Biochemist: The target is the ribosomal silencing factor RsfS from Gammaproteobacteria: MKNSDLKLICLDTLDDMKAKDVLALDIRGVSGFADWFIIATASSSRNAKAVSNKIIEAVKSNQLHVIGVEGQEDSEWVLIDCGDVVVNVMQQDTREFYDLESLWGETTLISA

The starting antibody Fv is: VH: QVQLQESGPGLVKPSQTLSLTCSFSGFSPSKKPIEDGWIRQPSGKGLEWLAYILQNFVYLYNPSLKSRLTISKDTSKNQVSLKITSVTAADTAVYFCARARKLYLEYWGQGTLVTVSS VL: DIQMTQSTSSLSASVGDRVTITCRASQRISNYLAWYQQKPGKAVKLLIYYASSLQSGVPSRFSGSGSGTDYTLTISSLQQEDFATYFCQQYRRFPTTFGQGTKLEIK

Backbone model:
């Protein structure tokens, strides 16, 4: 009951909440902070907050830990740190601006 | 009043590790993504971006120095640190910390000179 | 990487002059461009972000314009305190990059 369970819990929750354009990046070989980097698009600030709350709830209800949450008040980009899995719930224009999904495929590696 | 202050060694010998710390003060709690970074300027030359830490969590490095750079943050002390390993004379520069907003550099420190010399 | 070019490295002008400083990107940057002022021994100051938005506390004599690959900083009536080095920055793609700077000197 490890990273694969946590990843599936997060992905299933995103699917249940109808989050758009869900992408799961395997960063085990390129980062020191997590195994999976999940990015999803929310339709609004309210939707981003609701999706984020549901992920936190799902992780905790499966007796797993949420280490931290960033950006929930504004909800343009909510980052949920679950340890081996990091979930990013972003509004469309914010997601396009930061282009986090290109980071490991082009120019920059994340290290801890 | 908002202030960023770099602290560094001044002089470092070649092959050693350069360590820098940036202390932040006067900032209100932020509702927007926190973005902290390091920029350097060799004497008489342009600015070079080194690293960002976004949302206290996503670490980005300039590919030209990536294997030598480590950025870290101590949120309890409001401090961001940078390490550069295996320094050479090419690493002699003024080093700035900065706080960005949507990746433009809204606030800068005054800079600290680091000289790499035998 | 996106190269930022400031074709003029030094520019001489007098107080009261209208000054323009140009910056060119090697590819389109969708107005993700900032302008900075640097004086020796002082913290670098943000002037303009998103190509044309004036930063809070910056005098209105500063303005930015341009699109695509070509951008300009204009100082409409030069003041004594405006003699400094000016840098552009693109923040559309990583690594974020800077122009080499344009030093504005008193004539």
């Amino acid at each position: 009951m490890k990273n694969s369970d946590l990843k599936l819990i997060c992905l299933d929750t995103l699917d249940d909440m109808k989050a758009k354009d869900v992408l799961a990046l395997d960063i085990r070989g390129v980062s020191g902070f997590a195994d999976w980097f999940i990015i999803a698009t929310a339709s609004s600030s309210r939707n981003a907050k609701a999706v984020s709350n549901k992920i936190i709830e799902a992780v905790k209800s499966n007796q797993l830990h949420v280490i931290g949450v960033e950006g929930q008040e504004d909800s343009e980009w909510v980052l949920i740190d679950c340890g081996d899995v990091v979930v990013n719930v972003m509004q469309q224009d914010t997601r396009e601006f930061y282009d986090l999904e290109s980071l490991w495929g082009e120019t920059t590696l994340i290290s801890a | 009043q908002v202030q960023l202050q770099e602290s560094g060694p001044g002089l470092v010998k070649p092959s050693q590790t350069l360590s820098l710390t940036c202390s932040f003060s006067g900032f209100s709690p932020s509702k927007k993504p926190i973005e902290d970074g390091w920029i350097r300027q060799p004497s008489g030359k342009g600015l070079e971006w080194l690293a960002y830490i976004l949302q206290n969590f996503v670490y980005l490095y300039n590919p030209s120095l990536k294997s030598r750079l480590t950025i870290s943050k101590d949120t309890s002390k409001n401090q961001v640190s940078l390490k550069i390993t295996s320094v050479t004379a090419a690493d002699t520069a003024v080093y700035f910390c900065a706080r960005a907003r949507k990746l433009y550099l809204e606030y800068w420190g005054q800079g600290t000179l680091v000289t790499v010399s035998s | 990487d996106i190269q930022m070019t400031q074709s003029t490295s030094s520019l001489s002008a007098s107080v009261g002059d209208r000054v323009t400083i140009t910056c060119r990107a090697s590819q389109r940057i969708s107005n993700y461009l900032a302008w900075y002022q640097q004086k020796p021994g002082k913290a670098v100051k943000l002037l303009i972000y998103y190509a044309s938005s004036l930063q809070s506390g910056v005098p209105s004599r500063f303005s930015g314009s341009g699109s695509g690959t070509d951008y300009t900083l204009t100082i409409s009536s030069l003041q004594q305190e405006d003699f400094a080095t000016y840098f552009c920055q693109q923040y559309r793609r990583f690594p974020t990059t800077f122009g080499q700077g344009t030093k504005l000197e008193i004539k």

Structural biologist: Every structure and binding effect here is computed, not measured.

Biochemist: The first trial is H:Pro33→Ile, numbering each chain sequentially, with H: and L: for the antibody's heavy and light chains and no prefix for the target. Does the binder hold on any differently?

Structural biologist: Yes, it is predicted to hold on better. In CDR-H1, proline only grazes Trp77 and Tyr98, whereas isoleucine rests against both and against Glu76. Covering those rings with a larger hydrophobic side chain plausibly outweighs the loss of salt bridges from H:Lys32 to Asp74 and L:Arg93 to Asp99. This variant becomes the incumbent, the design to build on and beat.

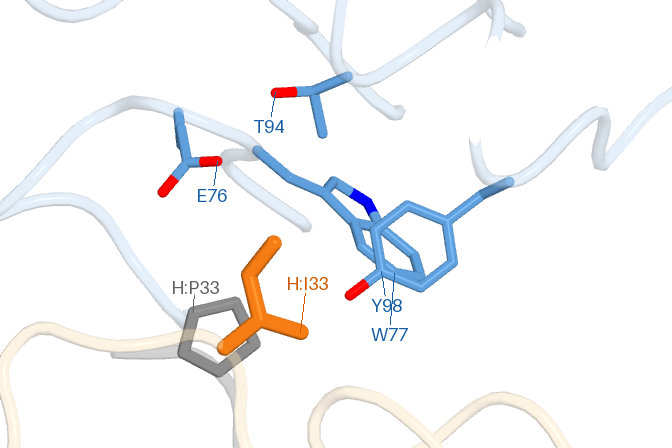
H:Pro33→Ile, with the old side chain gray, the new one orange, and target residues Glu76, Trp77, Thr94 and Tyr98 blue. These views use one predicted model apiece and draw its polar contacts as dashes; only those that persist from model to model count as bonds in the text.

Biochemist: True or false: the H:Leu54→Tyr variant binds less tightly than the incumbent.

Structural biologist: True, it is predicted to bind far less tightly. This CDR-H2 leucine lies against Trp77. Tyrosine yields no reliable model of the complex, so crowding by its larger ring is only a guess. Leucine stays.

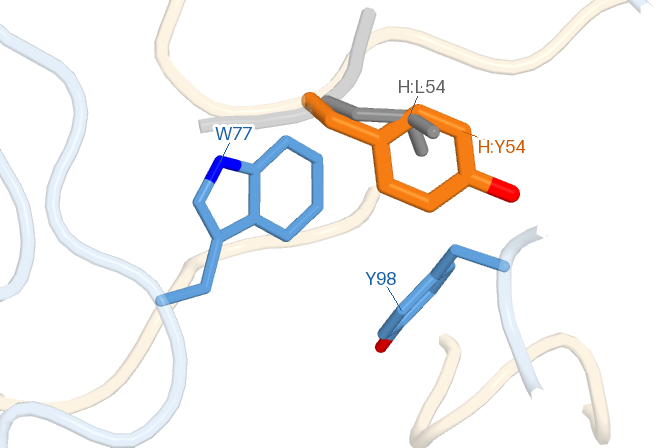
H:Leu54→Tyr beside target residues Trp77 and Tyr98.

Biochemist: Does H:Leu60→Phe reduce affinity?

Structural biologist: Yes, computed affinity falls steeply, and the mutation is dropped. H:Leu60, also in CDR-H2, meets the target's helical Leu103. The variant cannot be placed with confidence, but a rigid ring may fit poorly where the leucines meet.

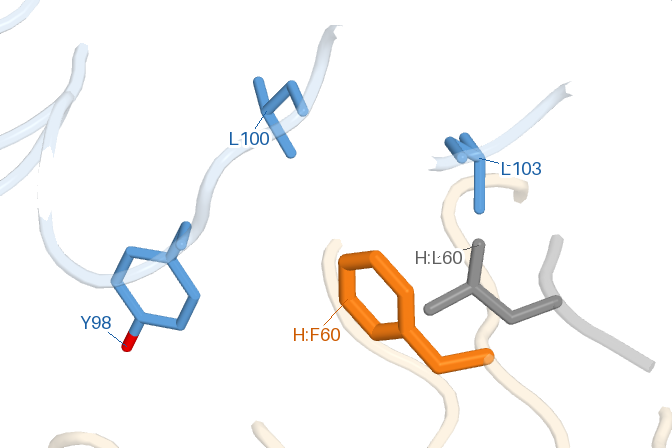
H:Leu60→Phe with target residues Tyr98, Leu100 and Leu103.

Biochemist: Rate H:Lys32→Gly as positive, negative or null for affinity.

Structural biologist: Positive, by the prediction, so it joins the incumbent. With H:Ile33 in place, this CDR-H1 lysine has no stable partner. Glycine makes a backbone hydrogen bond to Asp74, although H:Lys31 stops packing against that residue. Glycine's flexibility may let the loop bring its backbone into position.

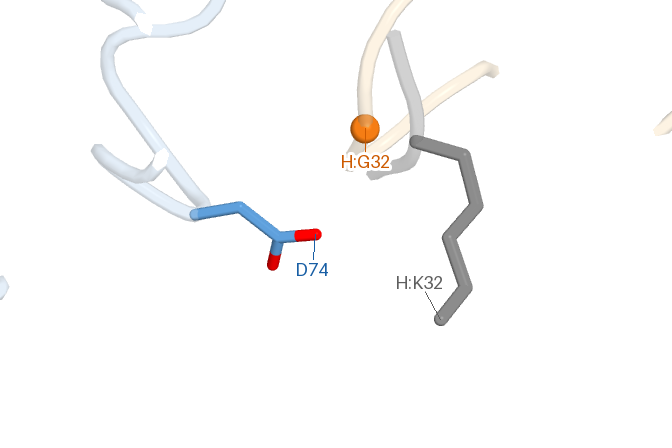
H:Lys32→Gly near target residue Asp74.

Biochemist: Is binding diminished in the H:Leu60→Trp variant?

Structural biologist: Yes, modelled binding is diminished, so leucine remains. Tryptophan still touches the target's Leu103 and reaches Tyr98, but the binder shifts. H:Ile33 leaves Glu76 and Tyr98 for Glu70 and Gly71, and H:Gln55 trades its hydrogen bond to the Trp77 backbone for one to Glu70. The bulky ring seems to gain its contact at the expense of better ones.

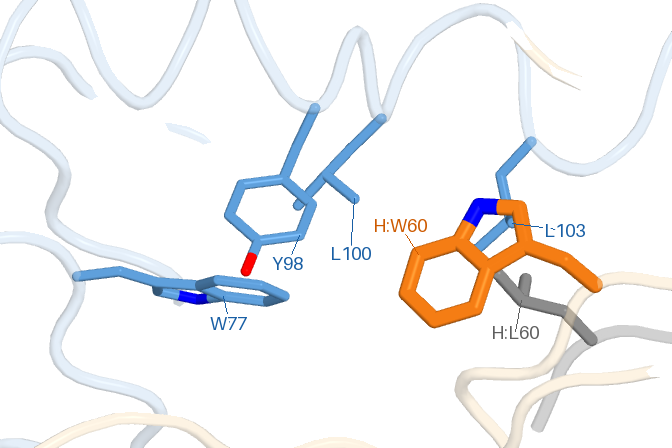
H:Leu60→Trp with target residues Trp77, Tyr98, Leu100 and Leu103.

Biochemist: Is complex formation favoured or disfavoured by H:Phe57→Val?

Structural biologist: Strongly favoured in the predictions, and the mutation is carried forward. This CDR-H2 phenylalanine sits against Leu79 and Asp81 on a target strand. Valine keeps both contacts and, despite being smaller, adds Val86. A compact, branched side chain probably settles more closely against the strands than the ring can.

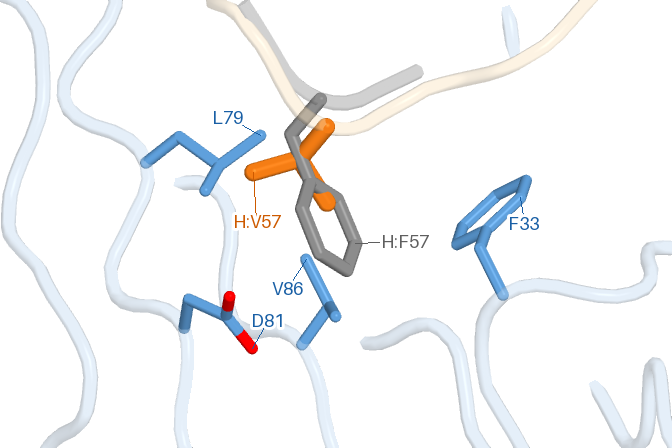
H:Phe57→Val with target residues Phe33, Leu79, Asp81 and Val86.

Biochemist: If we swap in H:Glu35→Val, does the binder's hold change?

Structural biologist: Yes, its hold is expected to weaken, so glutamate stays. From CDR-H1, glutamate both touches Tyr98 and hydrogen-bonds to it. Valine scarcely reaches the ring, and its side chain cannot make that bond. H:Val57 also loses Val86. H:Arg101 gains a salt bridge to Asp74 and a backbone hydrogen bond to Tyr98, apparently too little to compensate.

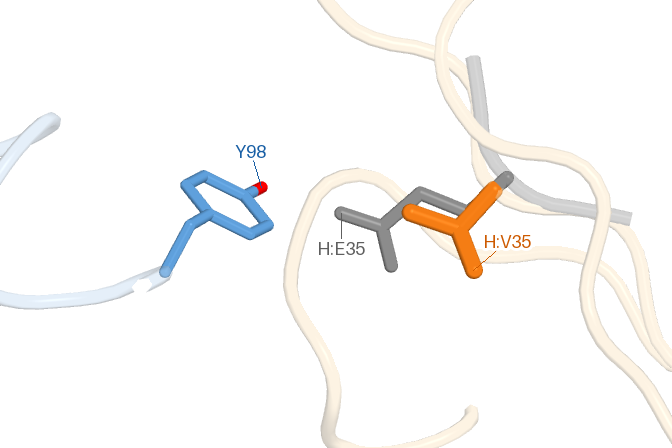
H:Glu35→Val beside target residue Tyr98.

Biochemist: True or false: H:Gln55→Asp makes binding less tight than the incumbent's.

Structural biologist: True, predicted binding is much weaker, and the mutation is set aside. This CDR-H2 glutamine nestles against Glu70, Trp77 and Leu79 and hydrogen-bonds to the Trp77 backbone. The shorter aspartate retains only Glu70, putting negative charges side by side. The binder shifts, H:Lys31 loses its salt bridge to Glu73, and H:Ile33 slips off Glu76 and Tyr98. Repulsion and the missing hydrogen bond probably both contribute.

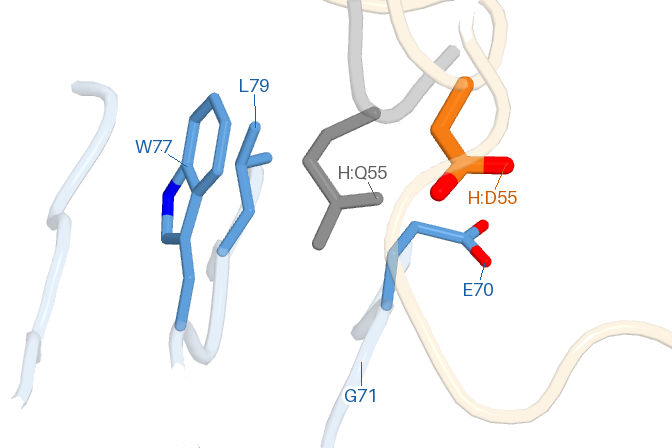
H:Gln55→Asp with target residues Glu70, Gly71, Trp77 and Leu79.

Biochemist: Does L:Tyr32→Asn reduce affinity?

Structural biologist: No, computed affinity seems steady. The CDR-L1 tyrosine leans on Phe97, which asparagine only brushes. That aromatic contact appears dispensable, perhaps because H:Lys102 and H:Leu103 in CDR-H3 also cover Phe97. With no gain, the incumbent keeps tyrosine.

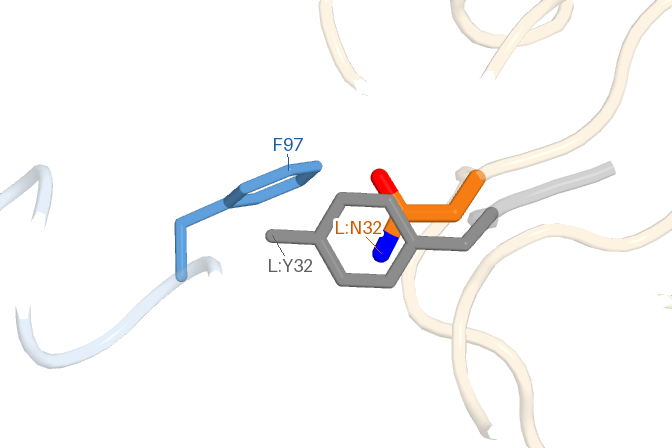
L:Tyr32→Asn beside target residue Phe97.

Biochemist: How would you rate H:Gln55→Tyr: positive, negative or null?

Structural biologist: Strongly negative for predicted affinity, so glutamine remains. Tyrosine preserves glutamine's contacts, including the bond to the Trp77 backbone, and adds Gly71. However, neighbouring H:Asn56 loses its hydrogen bond and packing with Glu70, and the backbones of H:Lys31 and Asp74 are no longer bonded. The cost seems to lie in what the ring disturbs around it.

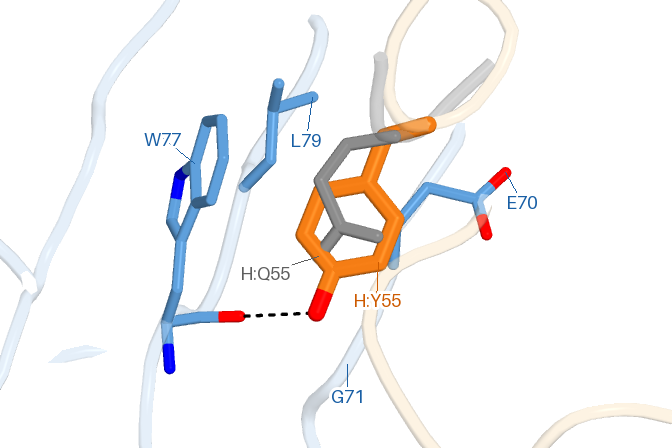
H:Gln55→Tyr with target residues Glu70, Gly71, Trp77 and Leu79.

Biochemist: Is binding diminished with H:Glu35→Arg?

Structural biologist: Yes, greatly diminished in the modelling, and the incumbent stands. No trustworthy arrangement emerges to compare with glutamate's hydrogen bond to Tyr98. Arginine is longer, oppositely charged and unable to accept a hydrogen bond through its side chain, and any of these could matter.

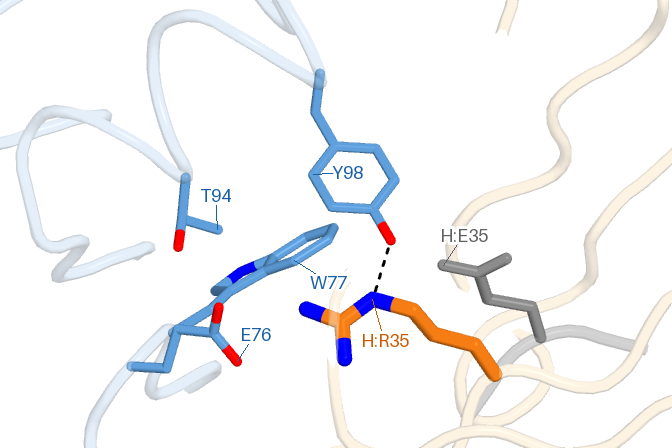
H:Glu35→Arg with target residues Glu76, Trp77, Thr94 and Tyr98.

Biochemist: Does H:Glu35→Phe favour or disfavour the complex?

Structural biologist: It is predicted to disfavour it heavily, so glutamate is retained. Phenylalanine gives up Tyr98 for Trp77, and the binder moves, pulling H:Ile33 off Glu76 and Tyr98 and H:Gln55 off the Trp77 backbone. Taken with valine and arginine, this suggests the position needs glutamate's reach and its ability to accept a hydrogen bond from Tyr98.

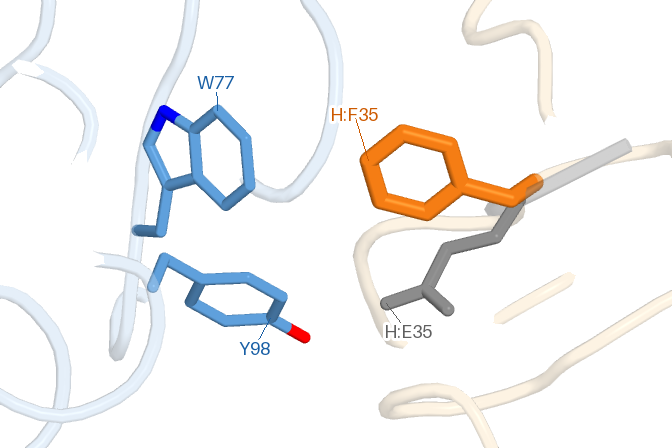
H:Glu35→Phe beside target residues Trp77 and Tyr98.

Biochemist: With H:Tyr59→Ile swapped in, does the binder hold on any differently?

Structural biologist: Not really; the predicted hold is much as before. Either side chain at this CDR-H2 position rests on Phe33, so that contact seems not to require a ring. H:Val58 picks up Trp77 without evident benefit, and tyrosine stays.

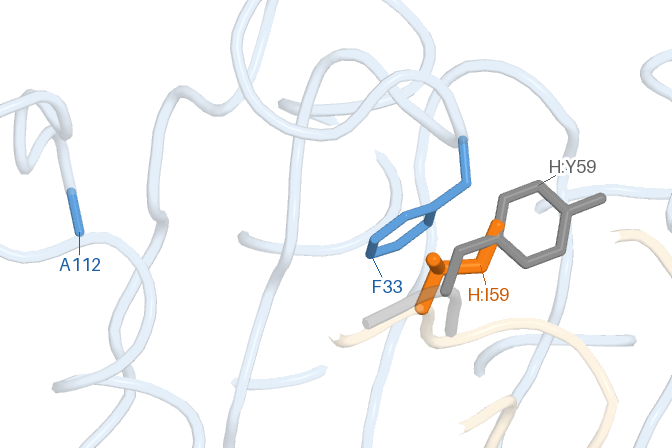
H:Tyr59→Ile with target residues Phe33 and Ala112.

Biochemist: True or false: the H:Tyr59→Trp variant binds less tightly than the incumbent.

Structural biologist: False; modelled binding is roughly equal, and the incumbent is unchanged. Tryptophan keeps Phe33, adds Gly32 and hydrogen-bonds to the Ser31 backbone, while H:Val58 reaches Trp104. The contacts do not explain why these additions bring no gain.

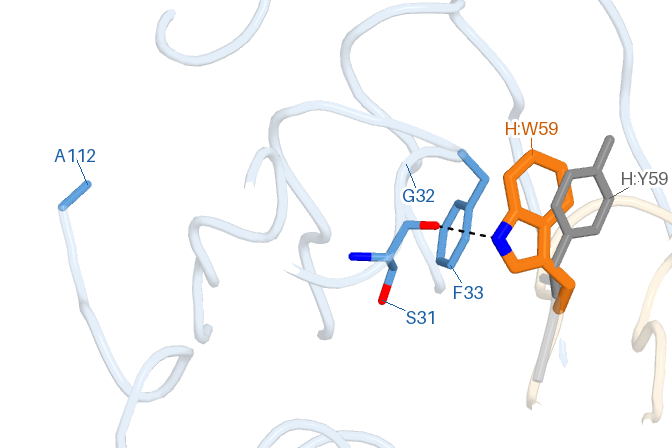
H:Tyr59→Trp with target residues Ser31, Gly32 and Phe33.

Biochemist: Does H:Leu60→Met lower affinity?

Structural biologist: No, predicted affinity stays about level. Methionine preserves the contact with the target's Leu103, while H:Val57 gains Phe33 and H:Tyr59 gains packing and a hydrogen bond with Gly32. A flexible side chain near leucine's size seems to fit where the aromatic rings do not. It offers no clear advantage, so leucine stays.

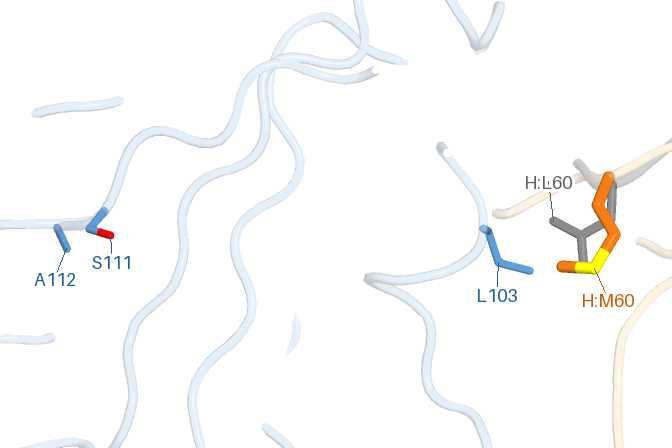
H:Leu60→Met with target residues Leu103, Ser111 and Ala112.

Biochemist: Which design is best overall?

Structural biologist: The one carrying H:Pro33→Ile, H:Lys32→Gly and H:Phe57→Val. Its interface is confidently modelled, and it is predicted to bind far better than the start. Its sequence is: VH: QVQLQESGPGLVKPSQTLSLTCSFSGFSPSKGIIEDGWIRQPSGKGLEWLAYILQNVVYLYNPSLKSRLTISKDTSKNQVSLKITSVTAADTAVYFCARARKLYLEYWGQGTLVTVSS VL: DIQMTQSTSSLSASVGDRVTITCRASQRISNYLAWYQQKPGKAVKLLIYYASSLQSGVPSRFSGSGSGTDYTLTISSLQQEDFATYFCQQYRRFPTTFGQGTKLEIK

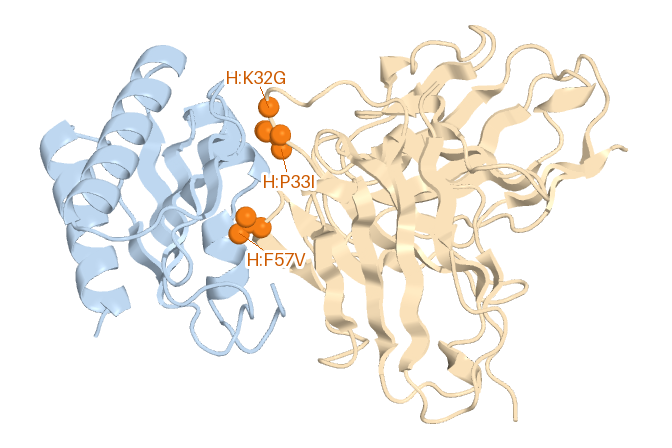
The whole final complex, with the target pale blue, the binder pale orange and the side chains that differ from the start as orange spheres.

Biochemist: What does this target want from a binder?

Structural biologist: The predictions favour modestly sized aliphatic side chains on its hydrophobic surface: H:Ile33 against Trp77 and Tyr98, H:Leu54 against Trp77, H:Val57 against Leu79 and Val86, and leucine or methionine at H:60 against the target's Leu103. They also favour well-placed hydrogen bonds, from H:Glu35 to Tyr98, from H:Gln55 to the Trp77 backbone, and from the backbone of H:Gly32 to Asp74.

In the final model, H:Lys31 and H:Lys102 form salt bridges with Glu73 and Glu76, and H:Leu103 covers Phe97 and Tyr98, though no trial tests those positions. H:Tyr59 and L:Tyr32 tolerate the replacements tried.

The predictions argue against aromatic rings at H:35, H:54, H:55, H:57 and H:60, against an acidic residue at H:55 beside Glu70, and against giving up the glutamate that bonds to Tyr98.